# Design review: a minibinder for the At5g08430 SWIB/MDM2 domain

The target was the SWIB/MDM2 domain of the uncharacterized Arabidopsis thaliana protein At5g08430.

Target sequence: RFEFVGWGSRQLIEFLHSLGKDTSEMISRYDVSDTIAKYISKEGLLDPSNKKKVVCDKRLVLLFGTRTIFRMKVYDLLEKHYKE

Starting binder sequence: NKKKKKLKKIIKIIKKILKILKKYFKDPELIALTERFLKEMEQKKEASEEDENAFLLFKQHVKQEIKKLLSQ

All structures and effects on binding described here were predicted from modelled interfaces, not measured.

## Round 1: Positions 61 and 64

Changing the binder's H to F at position 61 and Q to L at position 64 made predicted binding far weaker, so the starting sequence remained the working design. On binder helix 3, H61 had rested against target R29, Y30 and Y75 and hydrogen-bonded to Y75, which binder Q64 also touched. The variant found no reliable placement. Phenylalanine cannot make that hydrogen bond, a possible cause, though neither change was tested alone.

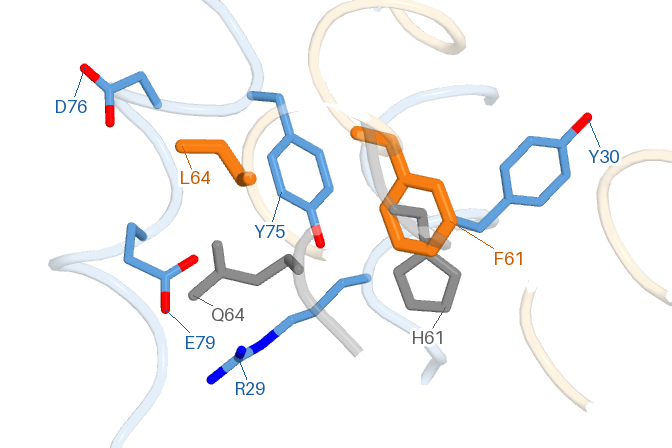
H to F at position 61 and Q to L at position 64, with old side chains gray, new ones orange, and target residues, including R29, Y30 and Y75, blue. Each close-up shows one of several predicted models, with close polar atoms joined by dashes; the text goes by what most predictions agree on, which may be fewer bonds.

## Round 2: Positions 53 and 54

The pairing of N to Q at position 53 with A to I at position 54 scored far below the working design and was dropped. Binder N53 had leaned on target R71, while A54 only grazed target Y30 and D34. The larger side chains may have fitted poorly, but the new binding mode was too uncertain to show which was responsible.

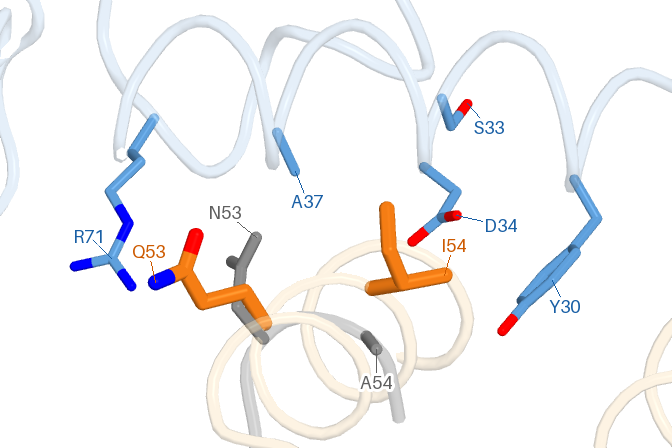
N to Q at position 53 and A to I at position 54, with target Y30, D34, A37 and R71.

## Round 3: Position 50

With E to Y at position 50, predicted affinity was far lower, and the glutamate stayed. Binder E50 had only brushed target S41, yet the tyrosine variant could not be placed with confidence. So slight a contact did not explain the loss.

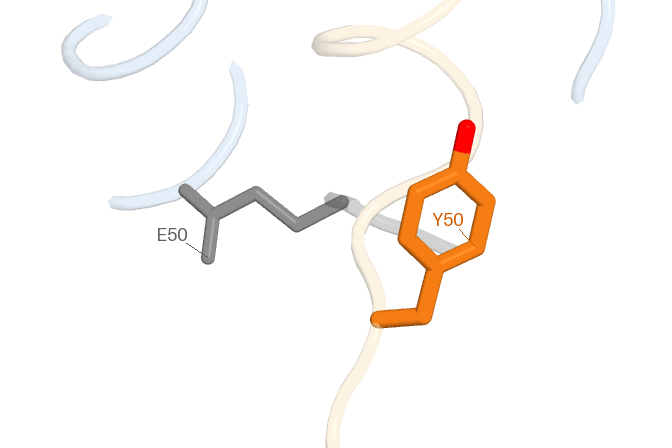
E to Y at position 50, with the old binder overlaid on the new pose and no target residue near enough to draw.

## Round 4: Position 60

A change of Q to V at position 60 was expected to hurt binding badly and was discarded. Binder Q60 had hydrogen-bonded to the backbone of target M72 and lain against target Y75. Valine left the pose unresolved, perhaps because it is short, nonpolar and less suited to a helix.

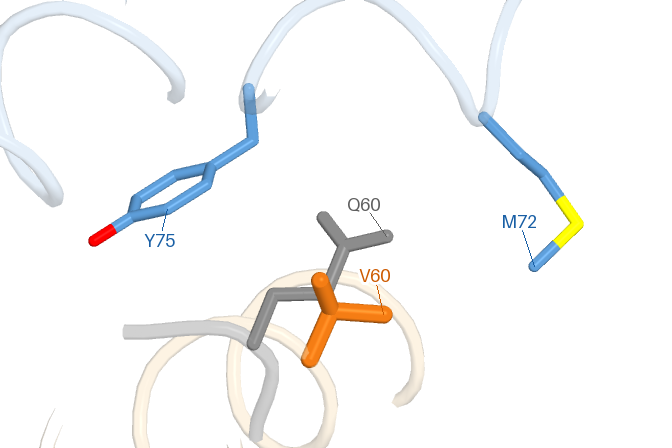
Q to V at position 60, beside target M72 and Y75.

## Round 5: Positions 56 and 64

Together, L to F at position 56 and Q to T at position 64 made predicted binding stronger, and both entered the working design. Each position kept its target partner, M72 for 56 and Y75 for 64, while binder Q60 lost its hydrogen bond to the M72 backbone. Aromatic rings sit well against methionine, which may have helped, but the gain could be credited only to the pair.

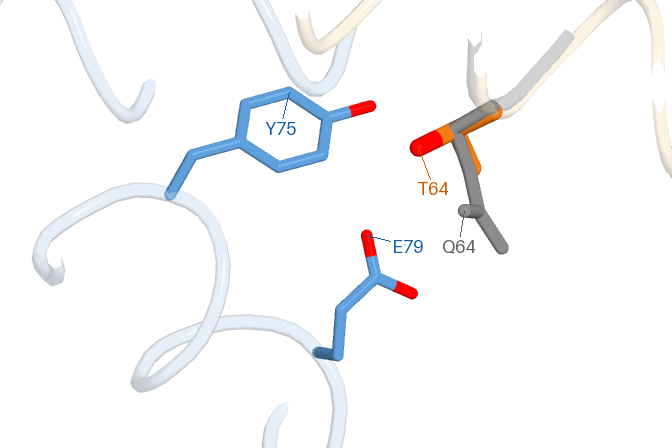
Q to T at position 64, near target Y75 and E79.

## Round 6: Positions 60 and 61

Predicted affinity was much lower after Q to D at position 60 and H to Q at position 61, and neither was kept. Both original residues had touched target Y75, and without them no dependable pose emerged. Loss of the histidine ring could have been responsible, as could an acidic side chain near target D76.

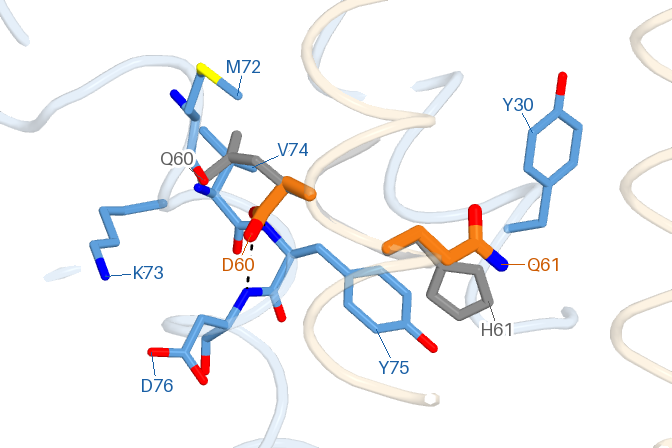
Q to D at position 60 and H to Q at position 61, with the old binder overlaid on the new pose near target Y30, M72, Y75 and D76.

## Round 7: Position 61

On its own, H to R at position 61 scored far below the working design, so histidine remained. Its contacts with target R29, Y30 and Y75 gave way to an uncertain placement. Arginine is longer and positively charged, and probably suited neither the space by the tyrosines nor the charge of R29.

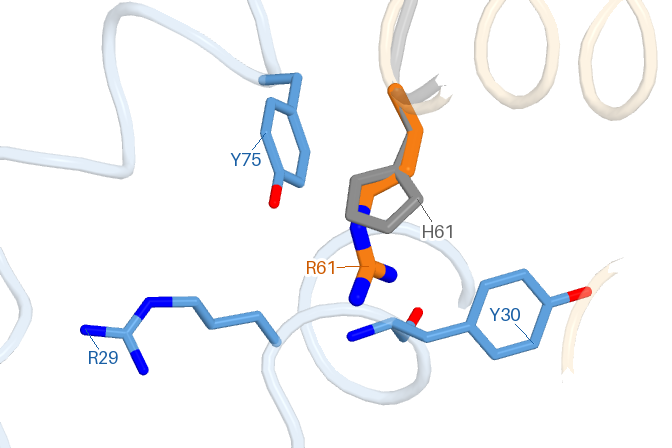
H to R at position 61, with the old binder overlaid on the new pose beside target R29, Y30 and Y75.

## Round 8: Position 36

Changing R to I at position 36 left predicted binding far weaker and was not adopted. From binder helix 2, R36 had formed a salt bridge with target D31, whereas isoleucine made no lasting target contact. Binder Q60 regained its hydrogen bond to the target M72 backbone, but that apparently could not make up for the missing charge pair.

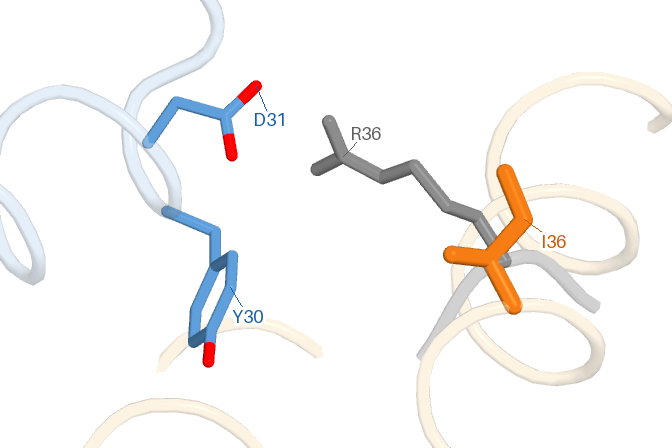
R to I at position 36, with target Y30 and D31.

## Round 9: Positions 37 and 64

The combination of F to M at position 37 and T to K at position 64 scored about level with the working design, which was retained. Methionine took over the contact with target Y30. Lysine stayed against target Y75 and added salt bridges to target D76 and E79. Such bridges may barely repay the cost of shedding water, or the two changes may have offset each other.

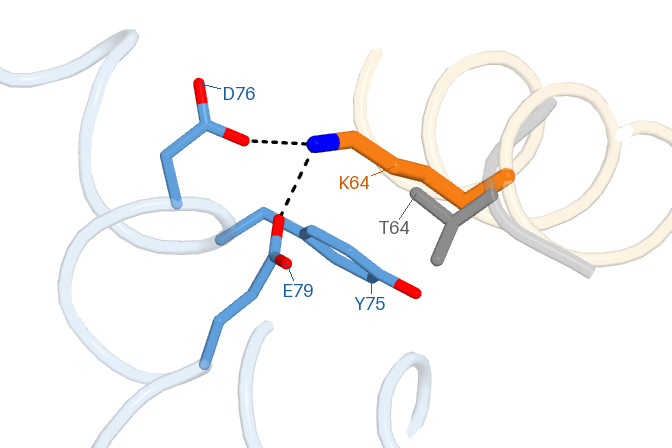
T to K at position 64, with target Y75, D76 and E79.

## Round 10: Position 64

Predicted affinity was higher with T to F at position 64, and the change was carried forward. Threonine had contacted target Y75, while the ring reached both Y75 and target R29. A close approach between binder K68 and target R29, both positive, also disappeared. Broader packing and reduced repulsion could each have contributed.

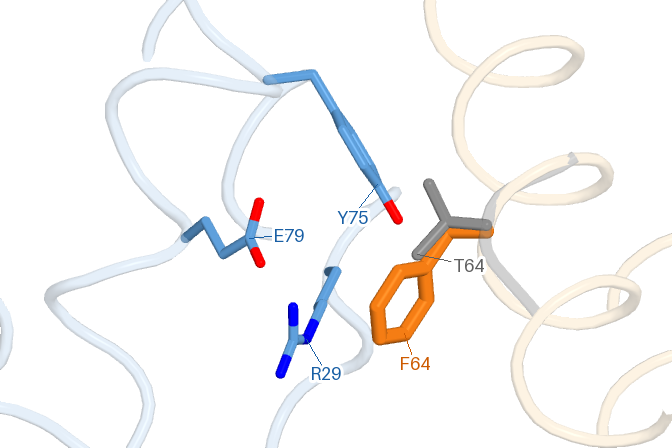
T to F at position 64, with target R29, Y75 and E79.

## Round 11: Positions 54 and 61

Introducing A to N at position 54 and H to W at position 61 was expected to hurt binding greatly, and both were set aside. Tryptophan touched target Y30 and Y75 but lacked histidine's contact with target R29 and its hydrogen bond to Y75. Binder N54 only skimmed target A37, K38 and S41.

The binder also shifted, possibly to accommodate the larger ring. Its F37 and L57 came off target Y30, and its E49 lost a salt bridge to target R71. Binder R36 now touched Y30, and binder E40 paired with target K38 but also approached the like-charged target D34.

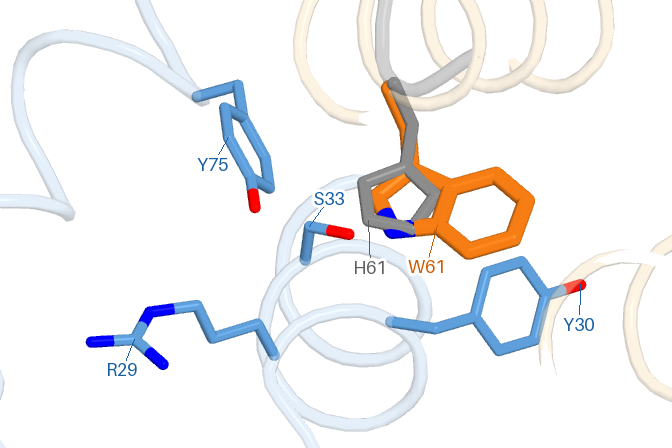
H to W at position 61, with the old binder overlaid on the new pose near target R29, Y30, S33 and Y75.

## Round 12: Positions 53 and 54

A variant with N to W at position 53 and A to Q at position 54 scored slightly above the working design and replaced it. Both old residues had made only glancing contacts. Binder W53 spread across target A37, I40, L46 and R71 and hydrogen-bonded to the R71 backbone. Binder Q54 met target Y30 and D34, hydrogen-bonding to Y30, while binder L57 lost touch with D34. Covering a largely nonpolar patch plausibly helped, though the gain was small for so much new contact.

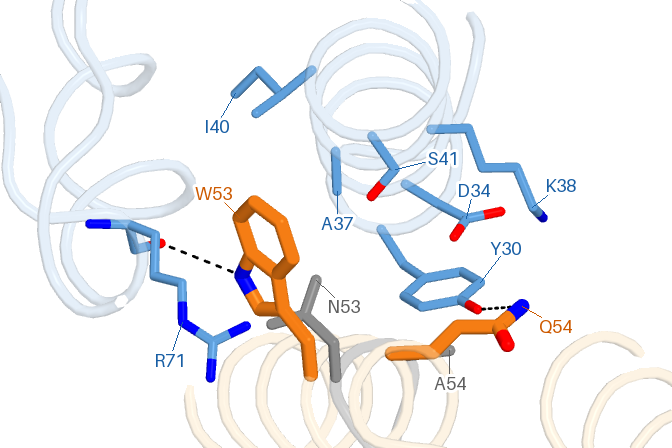
N to W at position 53 and A to Q at position 54, with target Y30, D34, A37, I40 and R71.

## Round 13: Positions 58 and 60

Predicted binding was essentially unchanged by F to L at position 58 and Q to K at position 60, and neither was taken up. Leucine preserved the contact with target Y30, and lysine stayed on target Y75 while adding a salt bridge to target D76. Binder Q54, however, lost its hold on target Y30 and D34, so gains and losses may have cancelled.

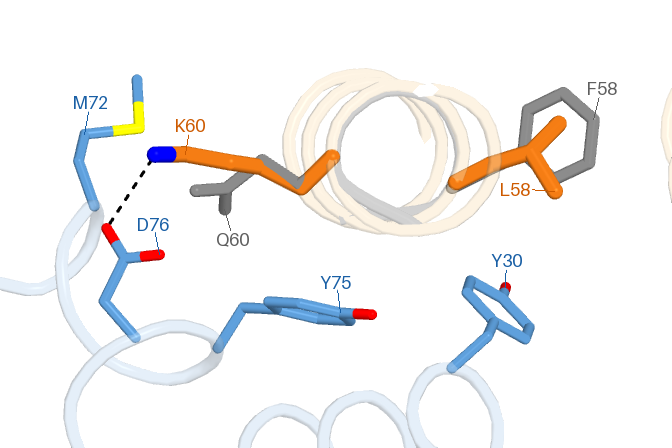
F to L at position 58 and Q to K at position 60, with target Y30, M72, Y75 and D76.

## Round 14: Position 37

Changing F to Y at position 37 made little difference to predicted affinity, and phenylalanine stayed. Packing against target Y30 dwindled to a light touch, suggesting that a snug fit here mattered little.

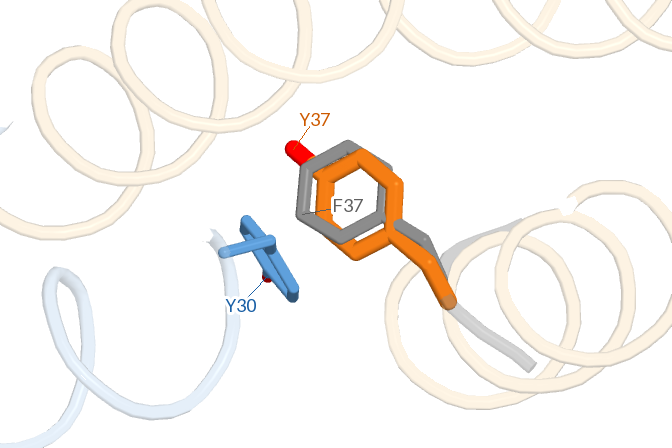
F to Y at position 37, beside target Y30.

## Round 15: Position 53

With W to Q at position 53, predicted binding was weaker, so the working design kept tryptophan. Glutamine still touched target R71 and hydrogen-bonded to its backbone, but gave up target A37, I40 and L46. Binder Q54 also lost contact with target D34. Since the hydrogen bond survived, tryptophan's advantage probably lay in its broad nonpolar surface.

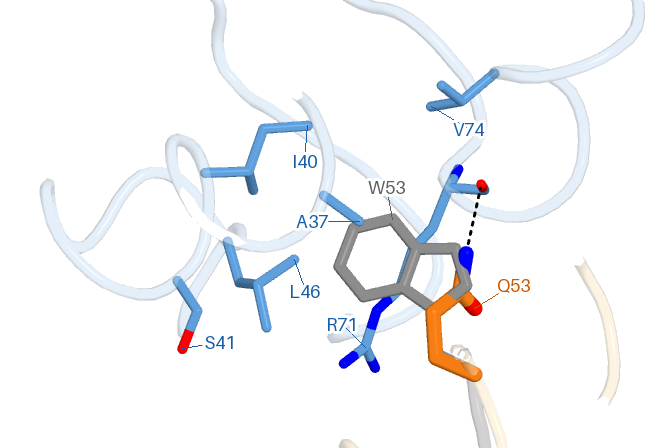
W to Q at position 53, with target A37, I40, L46 and R71.

## Round 16: Positions 37 and 54

Combining F to Y at position 37 with Q to L at position 54 scored on a par with the working design, and neither was retained. Binder Y37 rested on target Y30. Leucine kept contact with target D34 but lost glutamine's packing and hydrogen bond with Y30. As tyrosine alone had been neutral, that bond appeared dispensable.

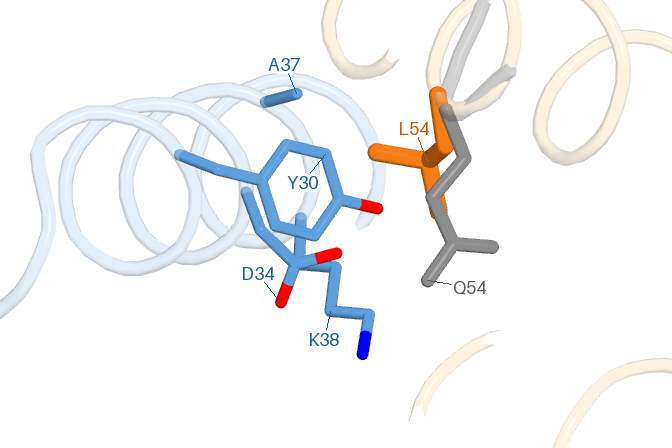
Q to L at position 54, with target Y30, D34, A37 and K38.

## The final design

The best design came from round 12 and scored far above the start. It carried N to W at position 53, A to Q at position 54, L to F at position 56 and, by way of threonine, Q to F at position 64.

Final binder sequence: NKKKKKLKKIIKIIKKILKILKKYFKDPELIALTERFLKEMEQKKEASEEDEWQFFLFKQHVKFEIKKLLSQ

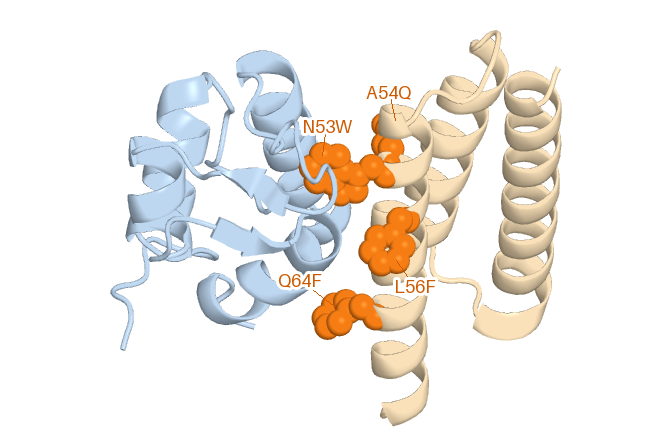
The final complex, with the target pale blue, the binder pale orange and side chains that differ from the start as orange spheres.

## What this target wants from a binder

The predictions favored binder helix 3 lying across target Y30 and Y75, supported by a salt bridge from binder R36 to target D31. They preferred histidine at binder position 61, touching both tyrosines and hydrogen-bonding to Y75. Aromatic side chains were favored at 64, against target R29 and Y75, and at 53, over target A37, I40 and L46. Phenylalanine at 56, on target M72, was supported only as part of a pair.

Binder positions 37, 54 and 58 looked more tolerant, accepting M or Y at 37 and L at 54 or 58, mostly in paired changes. Position 60 seemed to need a long polar side chain, Q or K. Variants adding salt bridges to target D76 or E79 brought no net predicted gain.

The predictions argued against I at binder position 36, Y at 50, V at 60 and R at 61. They also disfavored Q at 53 paired with I at 54, and every tested combination that removed binder H61.